Student: The target is prefoldin subunit beta from an unclassified Methanosphaera, and the binder is a nanobody. Residue numbers count straight along each chain.
Target sequence: MDMPQNVQEQLNQFQQVQQQAQSIAMQKQTVTLQINEAKKALDELSKTDDDRDVYRTSGPLLIKTTKADSESELKDNIEMLEIRQKTIEKQEKRIASRLEELQESLQSAMNQMQQ
Starting nanobody: QVQLQESGGGLVQAGGSLRLSCAASGGTSKIYYMAWFRQAPGKAREFAAGIDLKAGSTDYEDSVKGRFTISRDNAKNTMYLQMNSLKPEDTAVYYCAADDDDDIISPEDEFSYEYWGKGTQVTVSS

Co-folded model of the target and the binder:
Amino acid sequence: MDMPQNVQEQLNQFQQVQQQAQSIAMQKQTVTLQINEAKKALDELSKTDDDRDVYRTSGPLLIKTTKADSESELKDNIEMLEIRQKTIEKQEKRIASRLEELQESLQSAMNQMQQ
Amino acid sequence: QVQLQESGGGLVQAGGSLRLSCAASGGTSKIYYMAWFRQAPGKAREFAAGIDLKAGSTDYEDSVKGRFTISRDNAKNTMYLQMNSLKPEDTAVYYCAADDDDDIISPEDEFSYEYWGKGTQVTVSS
């Protein structure tokens, strides 16, 4: 069906923003998982004796490190990921609000077409 | 809160130049990224150029690379967009945008930005 250009533009915008909503939801899930895994690793490391061999990956390599250095790196990483999570949540809210506005505008435009 | 005001738009012939300004006021100490978006008639708002105020790095949309230059003047809290070799396809309303998060994830995405100006019209005649 050939729609008026303003309705087609709103439909295109709705579809684009809907795809962005799916993308930001996936990014949120990924960051949440990364935070949970880093916190779990930090908790397991806190139960390990200070003299236990600790290794980290660096590309294809395993590199020996210390418990103290690993704890510091995990804490820094968690802090950075939590900042990223808050930014993602702000964007998610902006996208959700835009979707609500576009849904209402599209419904109104479609109703006016049938008059 | 942060207020953004664009200026410098107008009518110019193809091949000409314009410089847009975006003046920021009202609590600007936490602004980390600023950008220009443009919206041609009947089209979605599109990223044109951006600048990371901490790192000084810049990003450009492919169609404006080499023709547009984004810069800033910290003393005046003002961002500029120098637009050279203008084409009729550059005709749009240009918006200044700013973000106060210290980590911008998608600088080309309009949803990354909290603050917006009202826009300034740029018209390029052939």
């Amino acid at each position: 069906m050939d729609m008026p250009q303003n309705v087609q533009e709103q439909l295109n915008q709705f579809q684009q923003v809907q795809q962005q909503a799916q993308s930001i939801a996936m990014q949120k899930q990924t960051v949440t998982l990364q935070i949970n895994e880093a916190k779990k690793a930090l908790d397991e490391l806190s139960k390990t004796d200070d003299d236990r061999d600790v290794y980290r990956t660096s590309g294809p390599l395993l590199i020996k490190t210390t418990k103290a250095d690993s704890e510091s790196e995990l804490k820094d990483n968690i802090e950075m990921l939590e900042i990223r999570q808050k930014t993602i949540e702000k964007q998610e809210k902006r996208i959700a609000s835009r979707l609500e506005e576009l849904q209402e505008s599209l419904q109104s435009a479609m109703n006016q077409m049938q008059q | 809160q942060v207020q953004l005001q664009e200026s410098g738009g107008g009518l110019v012939q193809a091949g000409g130049s314009l410089r847009l300004s975006c003046a920021a006021s009202g609590g600007t100490s936490k602004i980390y990224y600023m950008a220009w978006f443009r919206q041609a008639p009947g089209k979605a708002r599109e990223f044109a150029a951006g600048i990371d105020l901490k790192a000084g790095s810049t990003d450009y949309e492919d169609s404006v690379k080499g023709r547009f230059t984004i810069s800033r003047d910290n003393a005046k809290n003002t961002m500029y967009l120098q637009m050279n070799s203008l084409k009729p396809e550059d005709t749009a309303v240009y918006y200044c945008a700013a973000d106060d998060d210290d980590d911008i994830i998608s600088p080309e995405d309009e949803f990354s930005y909290e603050y917006w100006g009202k826009g300034t019209q740029v018209t390029v005649s052939s």
Every structure and every change in binding here is a computed prediction, not a measurement. For the first trial, take E114S. Would that variant bind the target better or worse than the running best, which for now is the starting design?

Tutor: Worse, by the prediction, so the starting design stays the running best. E114 sits in CDR3, the long third loop, where its negative charge forms a salt bridge with the target's R94. The model doesn't settle on a clear placement for S114, so its new contacts can't be read. The likely reason is charge: serine is neutral and can't pair with an arginine as glutamate does.

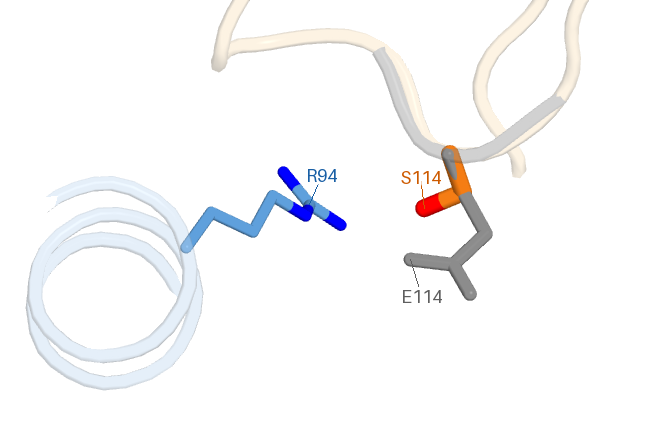
E114S laid onto the earlier design's pose, with the old side chain in gray, the new one in orange and the target's R94 in blue. These views use one predicted model apiece and draw its polar contacts as dashes; a bond that most other predictions lack is treated as absent in the text.

Student: Now D101N, also in CDR3. If we make that mutation, do we lose affinity?

Tutor: No, predicted affinity is about the same, and with no gain to show, the mutation isn't carried forward. D101 makes a salt bridge with the target's K90. N101 gives that up and instead hydrogen-bonds to the target's T87. Perhaps the one polar contact roughly makes up for the other: asparagine has no charge to offer a lysine, but it can still hydrogen-bond.

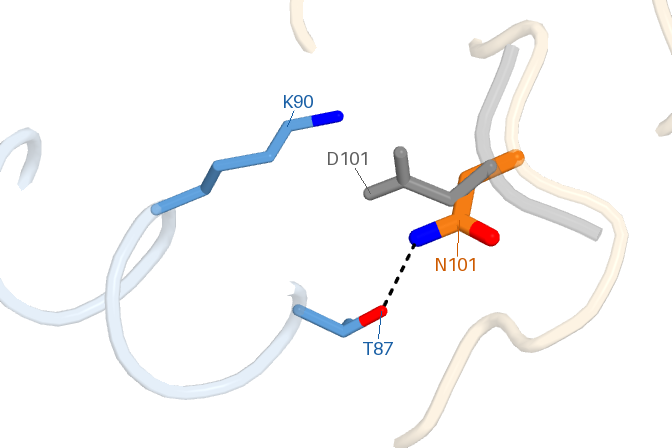
D101N, with the target's T87 and K90.

Student: Back to position 114, this time with E114T. Is that variant a gain or a loss for binding, in your view?

Tutor: Seemingly a loss; it is predicted to bind worse than the running best, which doesn't change. The glutamate's salt bridge with the target's R94 is again what's at stake, and the model again gives no clear position for the replacement. Threonine is bulkier than serine but just as neutral, so the same inference covers both: this spot seems to need a negative charge facing R94.

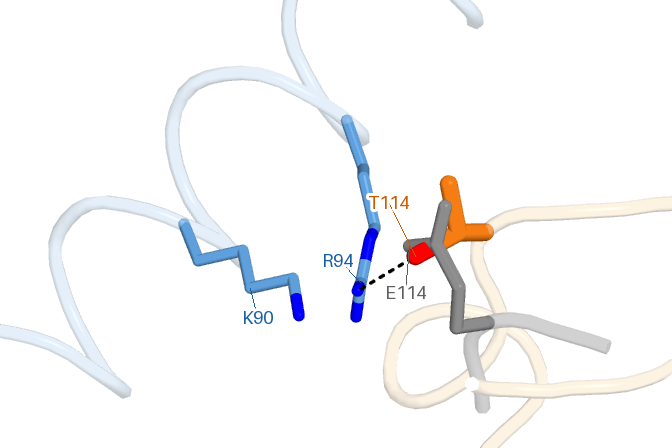
E114T, with the target's K90 and R94.

Student: Next is F111L. Is binding gained or reduced with it?

Tutor: Reduced, according to the prediction, so F111 stays. This CDR3 phenylalanine lies against the target's V17, Q20, R94, I95 and R98, and its backbone also hydrogen-bonds to R94. For L111 the model offers no reliable placement. Leucine is still hydrophobic, but it is smaller and has no aromatic ring, so it probably fills this site less well.

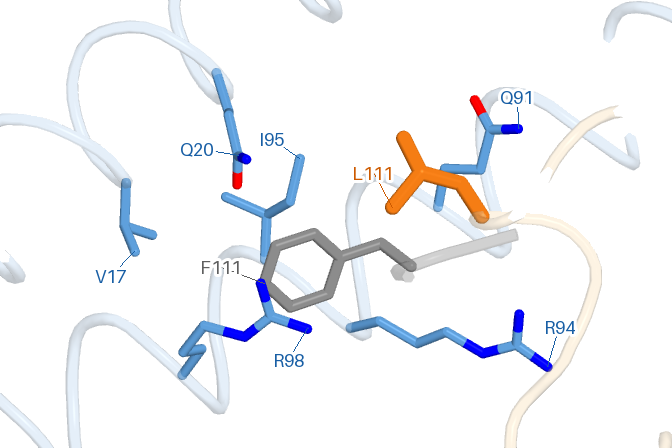
F111L, with the target's V17, Q20, Q91, R94, I95 and R98.

Student: What if the ring is kept, as in F111H? Would that variant bind better or worse than the running best?

Tutor: Worse, the model expects, and the running best is unchanged. The histidine replaces the same phenylalanine, with the same neighbors on the target, and its own placement is uncertain too. Histidine is aromatic, but its ring is smaller and polar. Taken with the leucine result, this suggests that neither greasiness alone nor a ring alone is enough; the site seems to want a side chain that is large, hydrophobic and aromatic.

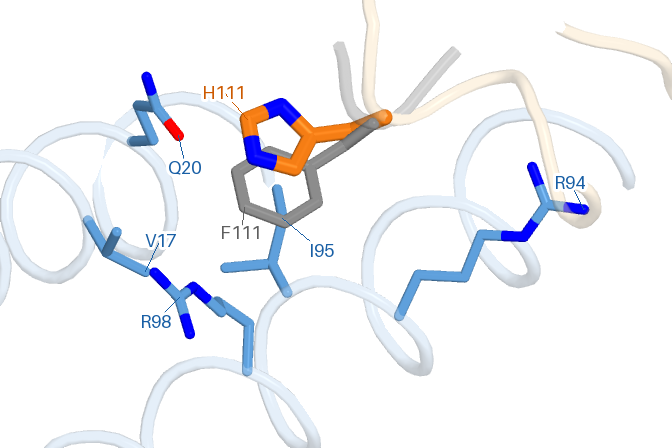
F111H, with the target's V17, Q20, R94, I95 and R98.

Student: Let's go to the start of the loop, with D99E. Do we lose affinity if we make it?

Tutor: No, we're predicted to gain it, and D99E is carried forward into the new running best. D99 has no steady contact with the target. E99 forms salt bridges with the target's K90 and R94. Glutamate carries the same charge on a side chain one carbon longer, and that extra length probably lets it reach the two basic residues. Elsewhere in CDR3, D103 picks up a hydrogen bond to the target's T87, and the backbone of S112 one to R94.

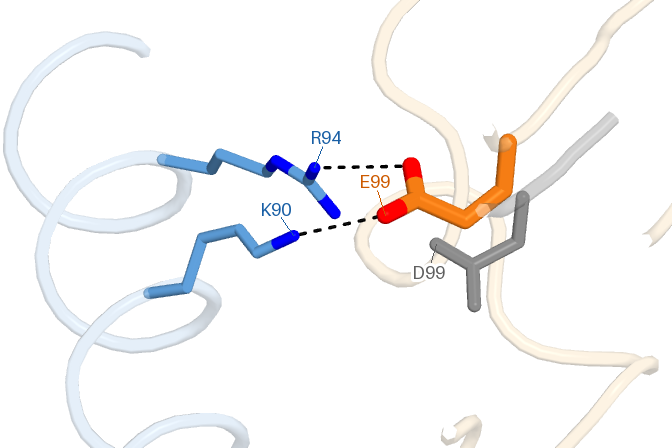
D99E, with the target's K90 and R94.

Student: With E99 in place, consider S112D. Is it a gain or a loss for binding, as you see it?

Tutor: Seemingly a loss: it's predicted to be worse than the running best, so S112 is kept. That serine hydrogen-bonds to the target's Q91 through its side chain and to R94 through its backbone. D112 has no dependable modelled position. A negative charge near R94 might sound helpful, but here it comes with a larger side chain in place of a small, neutral one, and that may disturb a snug spot. The contacts don't settle the reason.

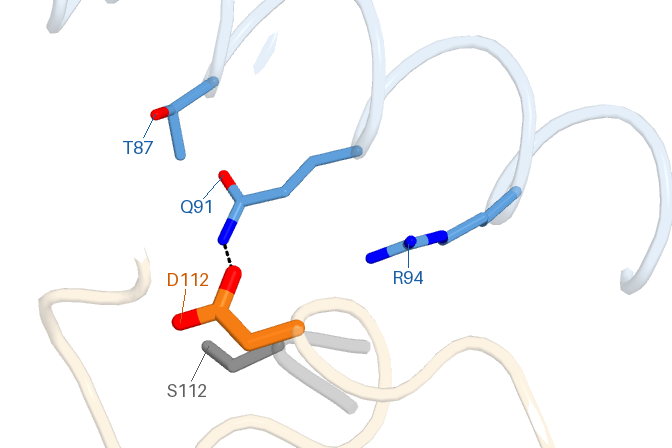
S112D, with the target's T87, Q91 and R94.

Student: Then D103N. Is binding gained or reduced?

Tutor: Gained, by the prediction, and D103N joins D99E in the running best. D103 rests against the target's I83 and hydrogen-bonds to T87. N103 keeps the contact with I83 but loses the hydrogen bond, while I105 nearby now also packs against the target's Q91. The lost bond can't explain a gain. One possible reason is that positions 99 to 103 are all acidic, and a neutral asparagine eases the repulsion among them.

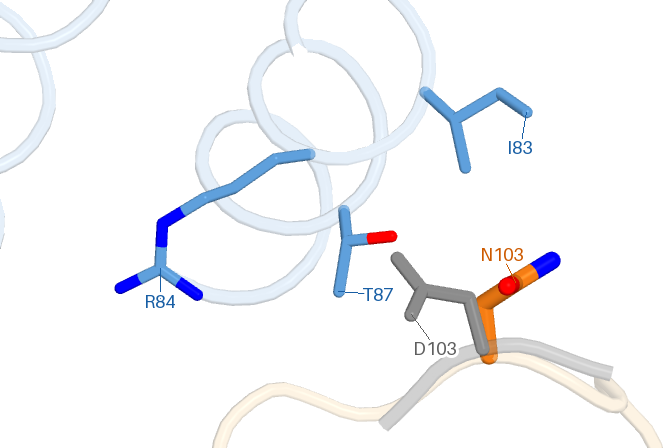
D103N, with the target's I83, R84 and T87.

Student: The background has changed, so let me ask about F111L again. Would it bind better or worse than the present running best?

Tutor: Far worse, on the computed ranking, so the phenylalanine stays. In this design F111 packs on the target's Q91 as well as on V17, Q20, R94, I95 and R98, and it keeps its backbone hydrogen bond to R94. L111 again gets no trustworthy placement. The earlier inference still fits: leucine lacks the size and the flat ring that seem to suit this patch.

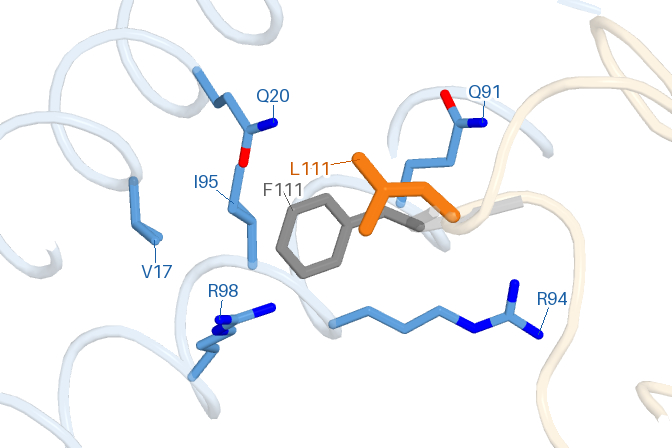
F111L on the updated design, with the target's V17, Q20, Q91, R94, I95 and R98.

Student: Two residues along is a tyrosine. If we make Y113N, do we lose affinity?

Tutor: Yes, predicted affinity falls a long way, and the mutation is dropped. That's surprising from the contacts alone, because Y113 only grazes the target's R94. N113 can't be placed with confidence. Asparagine is polar but much smaller and has no ring, so the tyrosine's bulk may matter more to the loop itself than to the target. The contacts can't confirm that.

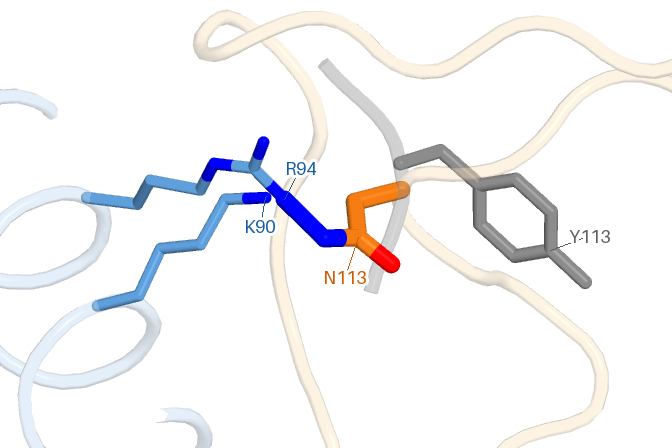
Y113N, with the target's K90 and R94.

Student: Now E99D, which puts the original aspartate back. Is it a gain or a loss for binding, would you say?

Tutor: Seemingly a heavy loss; the variant is predicted to be far worse than the running best, and E99 stays. The glutamate's salt bridges with the target's K90 and R94 disappear, leaving D99 with only a slight touch on R94. D101 gains a hydrogen bond to T87, but I105 loses its packing on Q91. The charge is the same, so the shorter side chain is the likely culprit, which matches the gain seen when the glutamate first went in.

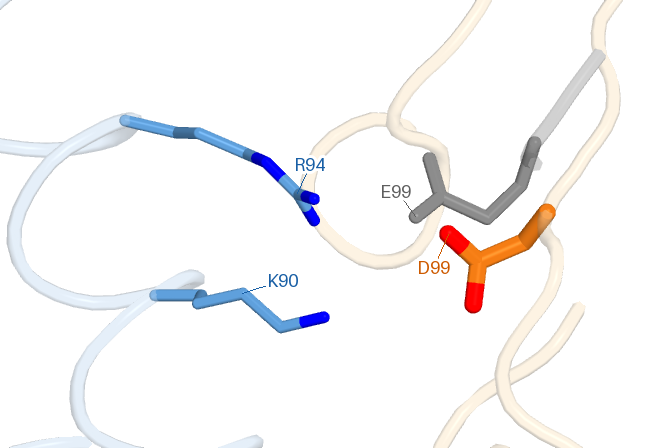
E99D, with the target's K90 and R94.

Student: Y113K keeps a long side chain at 113. Is binding gained or reduced?

Tutor: Reduced, and by a wide margin in the prediction, so Y113 remains. The starting point is the tyrosine's light touch on the target's R94, and the model finds no firm position for K113. Lysine has length but no ring, and it brings a positive charge close to an arginine, which should repel it. Asparagine and lysine differ in size and charge; what both lack is the aromatic ring.

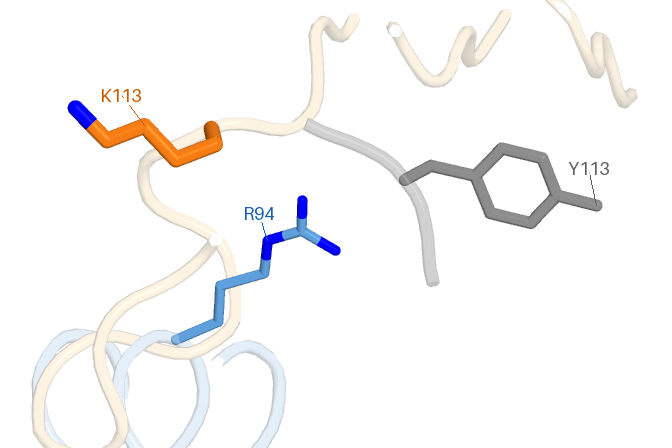
Y113K laid onto the earlier design's pose, with the target's R94.

Student: What about E108S, further back in the loop? Would it bind better or worse than the running best?

Tutor: Better, the prediction says, and E108S is carried forward alongside D99E and D103N. Neither E108 nor S108 has a steady contact with the target, so any benefit must be indirect. The visible change is next door, where D109 gains a hydrogen bond to the target's Q91. Removing one negative charge from a very acidic loop may help it settle, though that is only an inference.

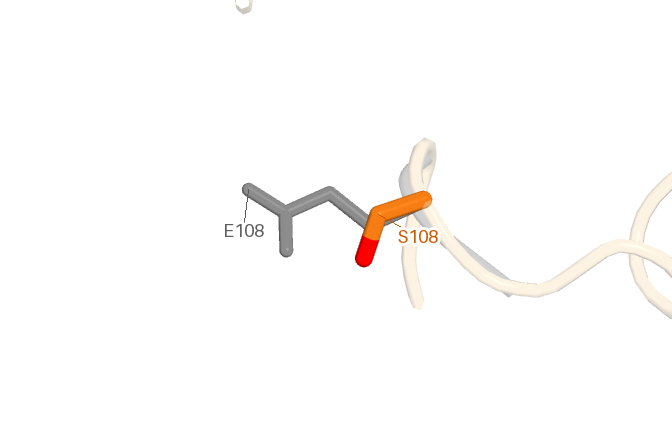
E108S, with no target residue close enough to be drawn.

Student: I105 is hydrophobic, but the target has basic residues around it. If we make I105E, do we lose affinity?

Tutor: Yes, affinity is predicted to fall, so the isoleucine stays. I105 packs on the target's T87, I88 and Q91. E105 packs on R84 and Q91 and even gains a salt bridge with R84, but it gives up T87 and I88. D109 also loses its hydrogen bond to Q91, and F111 its packing on V17. Putting a charge where a greasy side chain met I88 probably costs more than the new salt bridge returns.

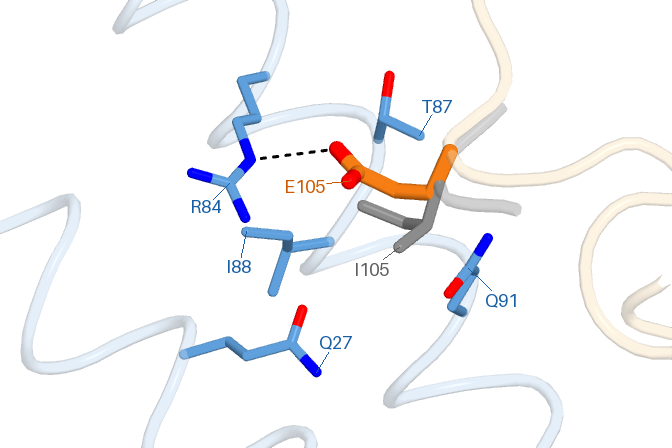
I105E, with the target's Q27, R84, T87, I88 and Q91.

Student: Y113F keeps the ring and removes only the hydroxyl. Is that a gain or a loss for binding, in your view?

Tutor: Seemingly a loss, as it's predicted to be worse than the running best, and Y113 is kept. F113 brushes the target's R94 just as lightly as the tyrosine does, but D109 loses its hydrogen bond to Q91. So the ring alone doesn't seem to be enough, and the polar hydroxyl appears to count too. How it acts isn't clear from the contacts.

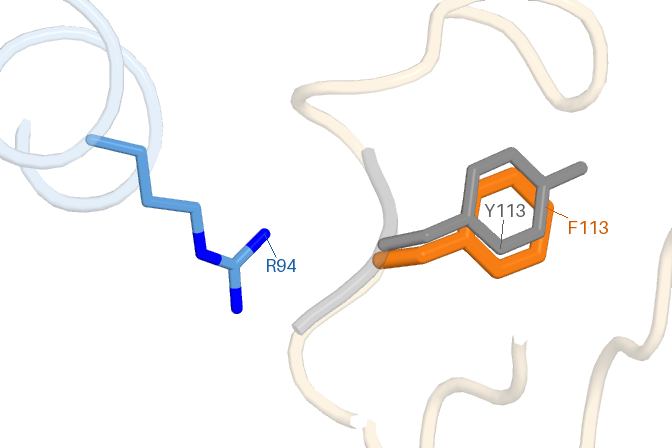
Y113F, with the target's R94.

Student: Let's leave CDR3 for A55D in CDR2. Is binding gained or reduced?

Tutor: Neither; it's predicted to be about the same, and A55 stays. Neither the alanine nor the aspartate has a steady contact with the target. With nothing nearby to pair with, the added charge has little obvious way to matter.

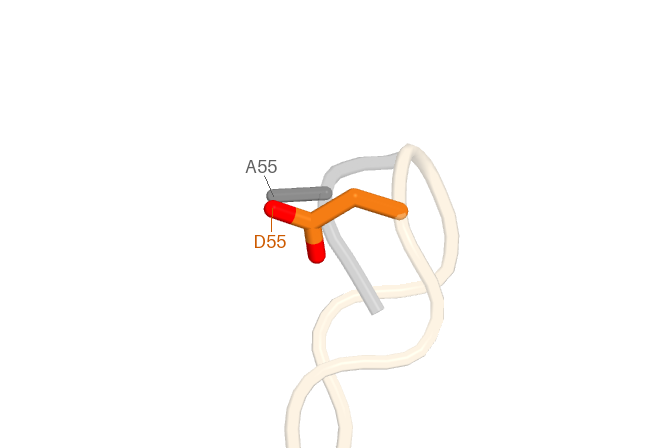
A55D, with no target residue close enough to be drawn.

Student: Which design is the overall best, then?

Tutor: The one carrying D99E, D103N and E108S. It is predicted to bind far better than the starting design, though its modelled interface is only moderately confident.
Final design: QVQLQESGGGLVQAGGSLRLSCAASGGTSKIYYMAWFRQAPGKAREFAAGIDLKAGSTDYEDSVKGRFTISRDNAKNTMYLQMNSLKPEDTAVYYCAAEDDDNIISPSDEFSYEYWGKGTQVTVSS

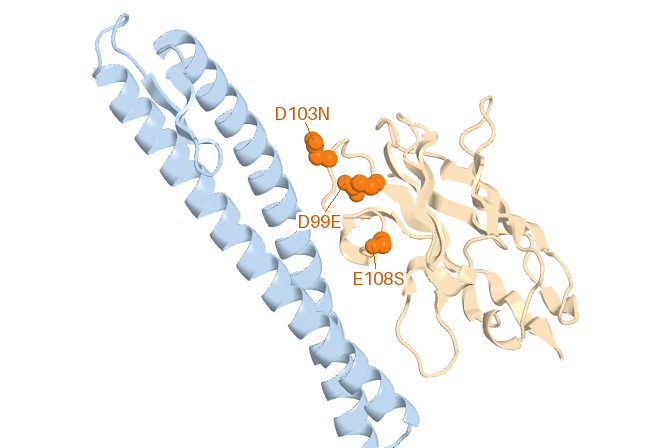
The whole final complex, with the target in pale blue, the nanobody in pale orange, and the changed side chains E99, N103 and S108 as orange spheres.

Student: So what does this target want from a binder?

Tutor: The predictions favor a CDR3 that matches a helical surface mixing basic and greasy residues. At its center, position 111 needs a phenylalanine, packed among V17, Q20, Q91, R94, I95 and R98; leucine and histidine both fall short. Position 105 favors a hydrophobic side chain against T87 and I88, and a glutamate there loses despite its new salt bridge.

Around these, acids should be placed where they reach a basic partner. Position 99 wants glutamate, long enough for K90 and R94, not aspartate. Position 114 wants a negative charge for R94, not serine or threonine. E110 pairs with R98, but no trial tests it. Position 101 is more forgiving: on the starting design, asparagine did about as well as aspartate.

More acid isn't always better. Neutral residues are favored at 103 and 108, perhaps because they ease crowding of like charges, and at 112 serine is preferred to aspartate. Keep the tyrosine at 113, since asparagine, lysine and even phenylalanine are all predicted to be worse, for reasons the contacts only partly show. And avoid spending mutations on places like position 55, which doesn't reach the target.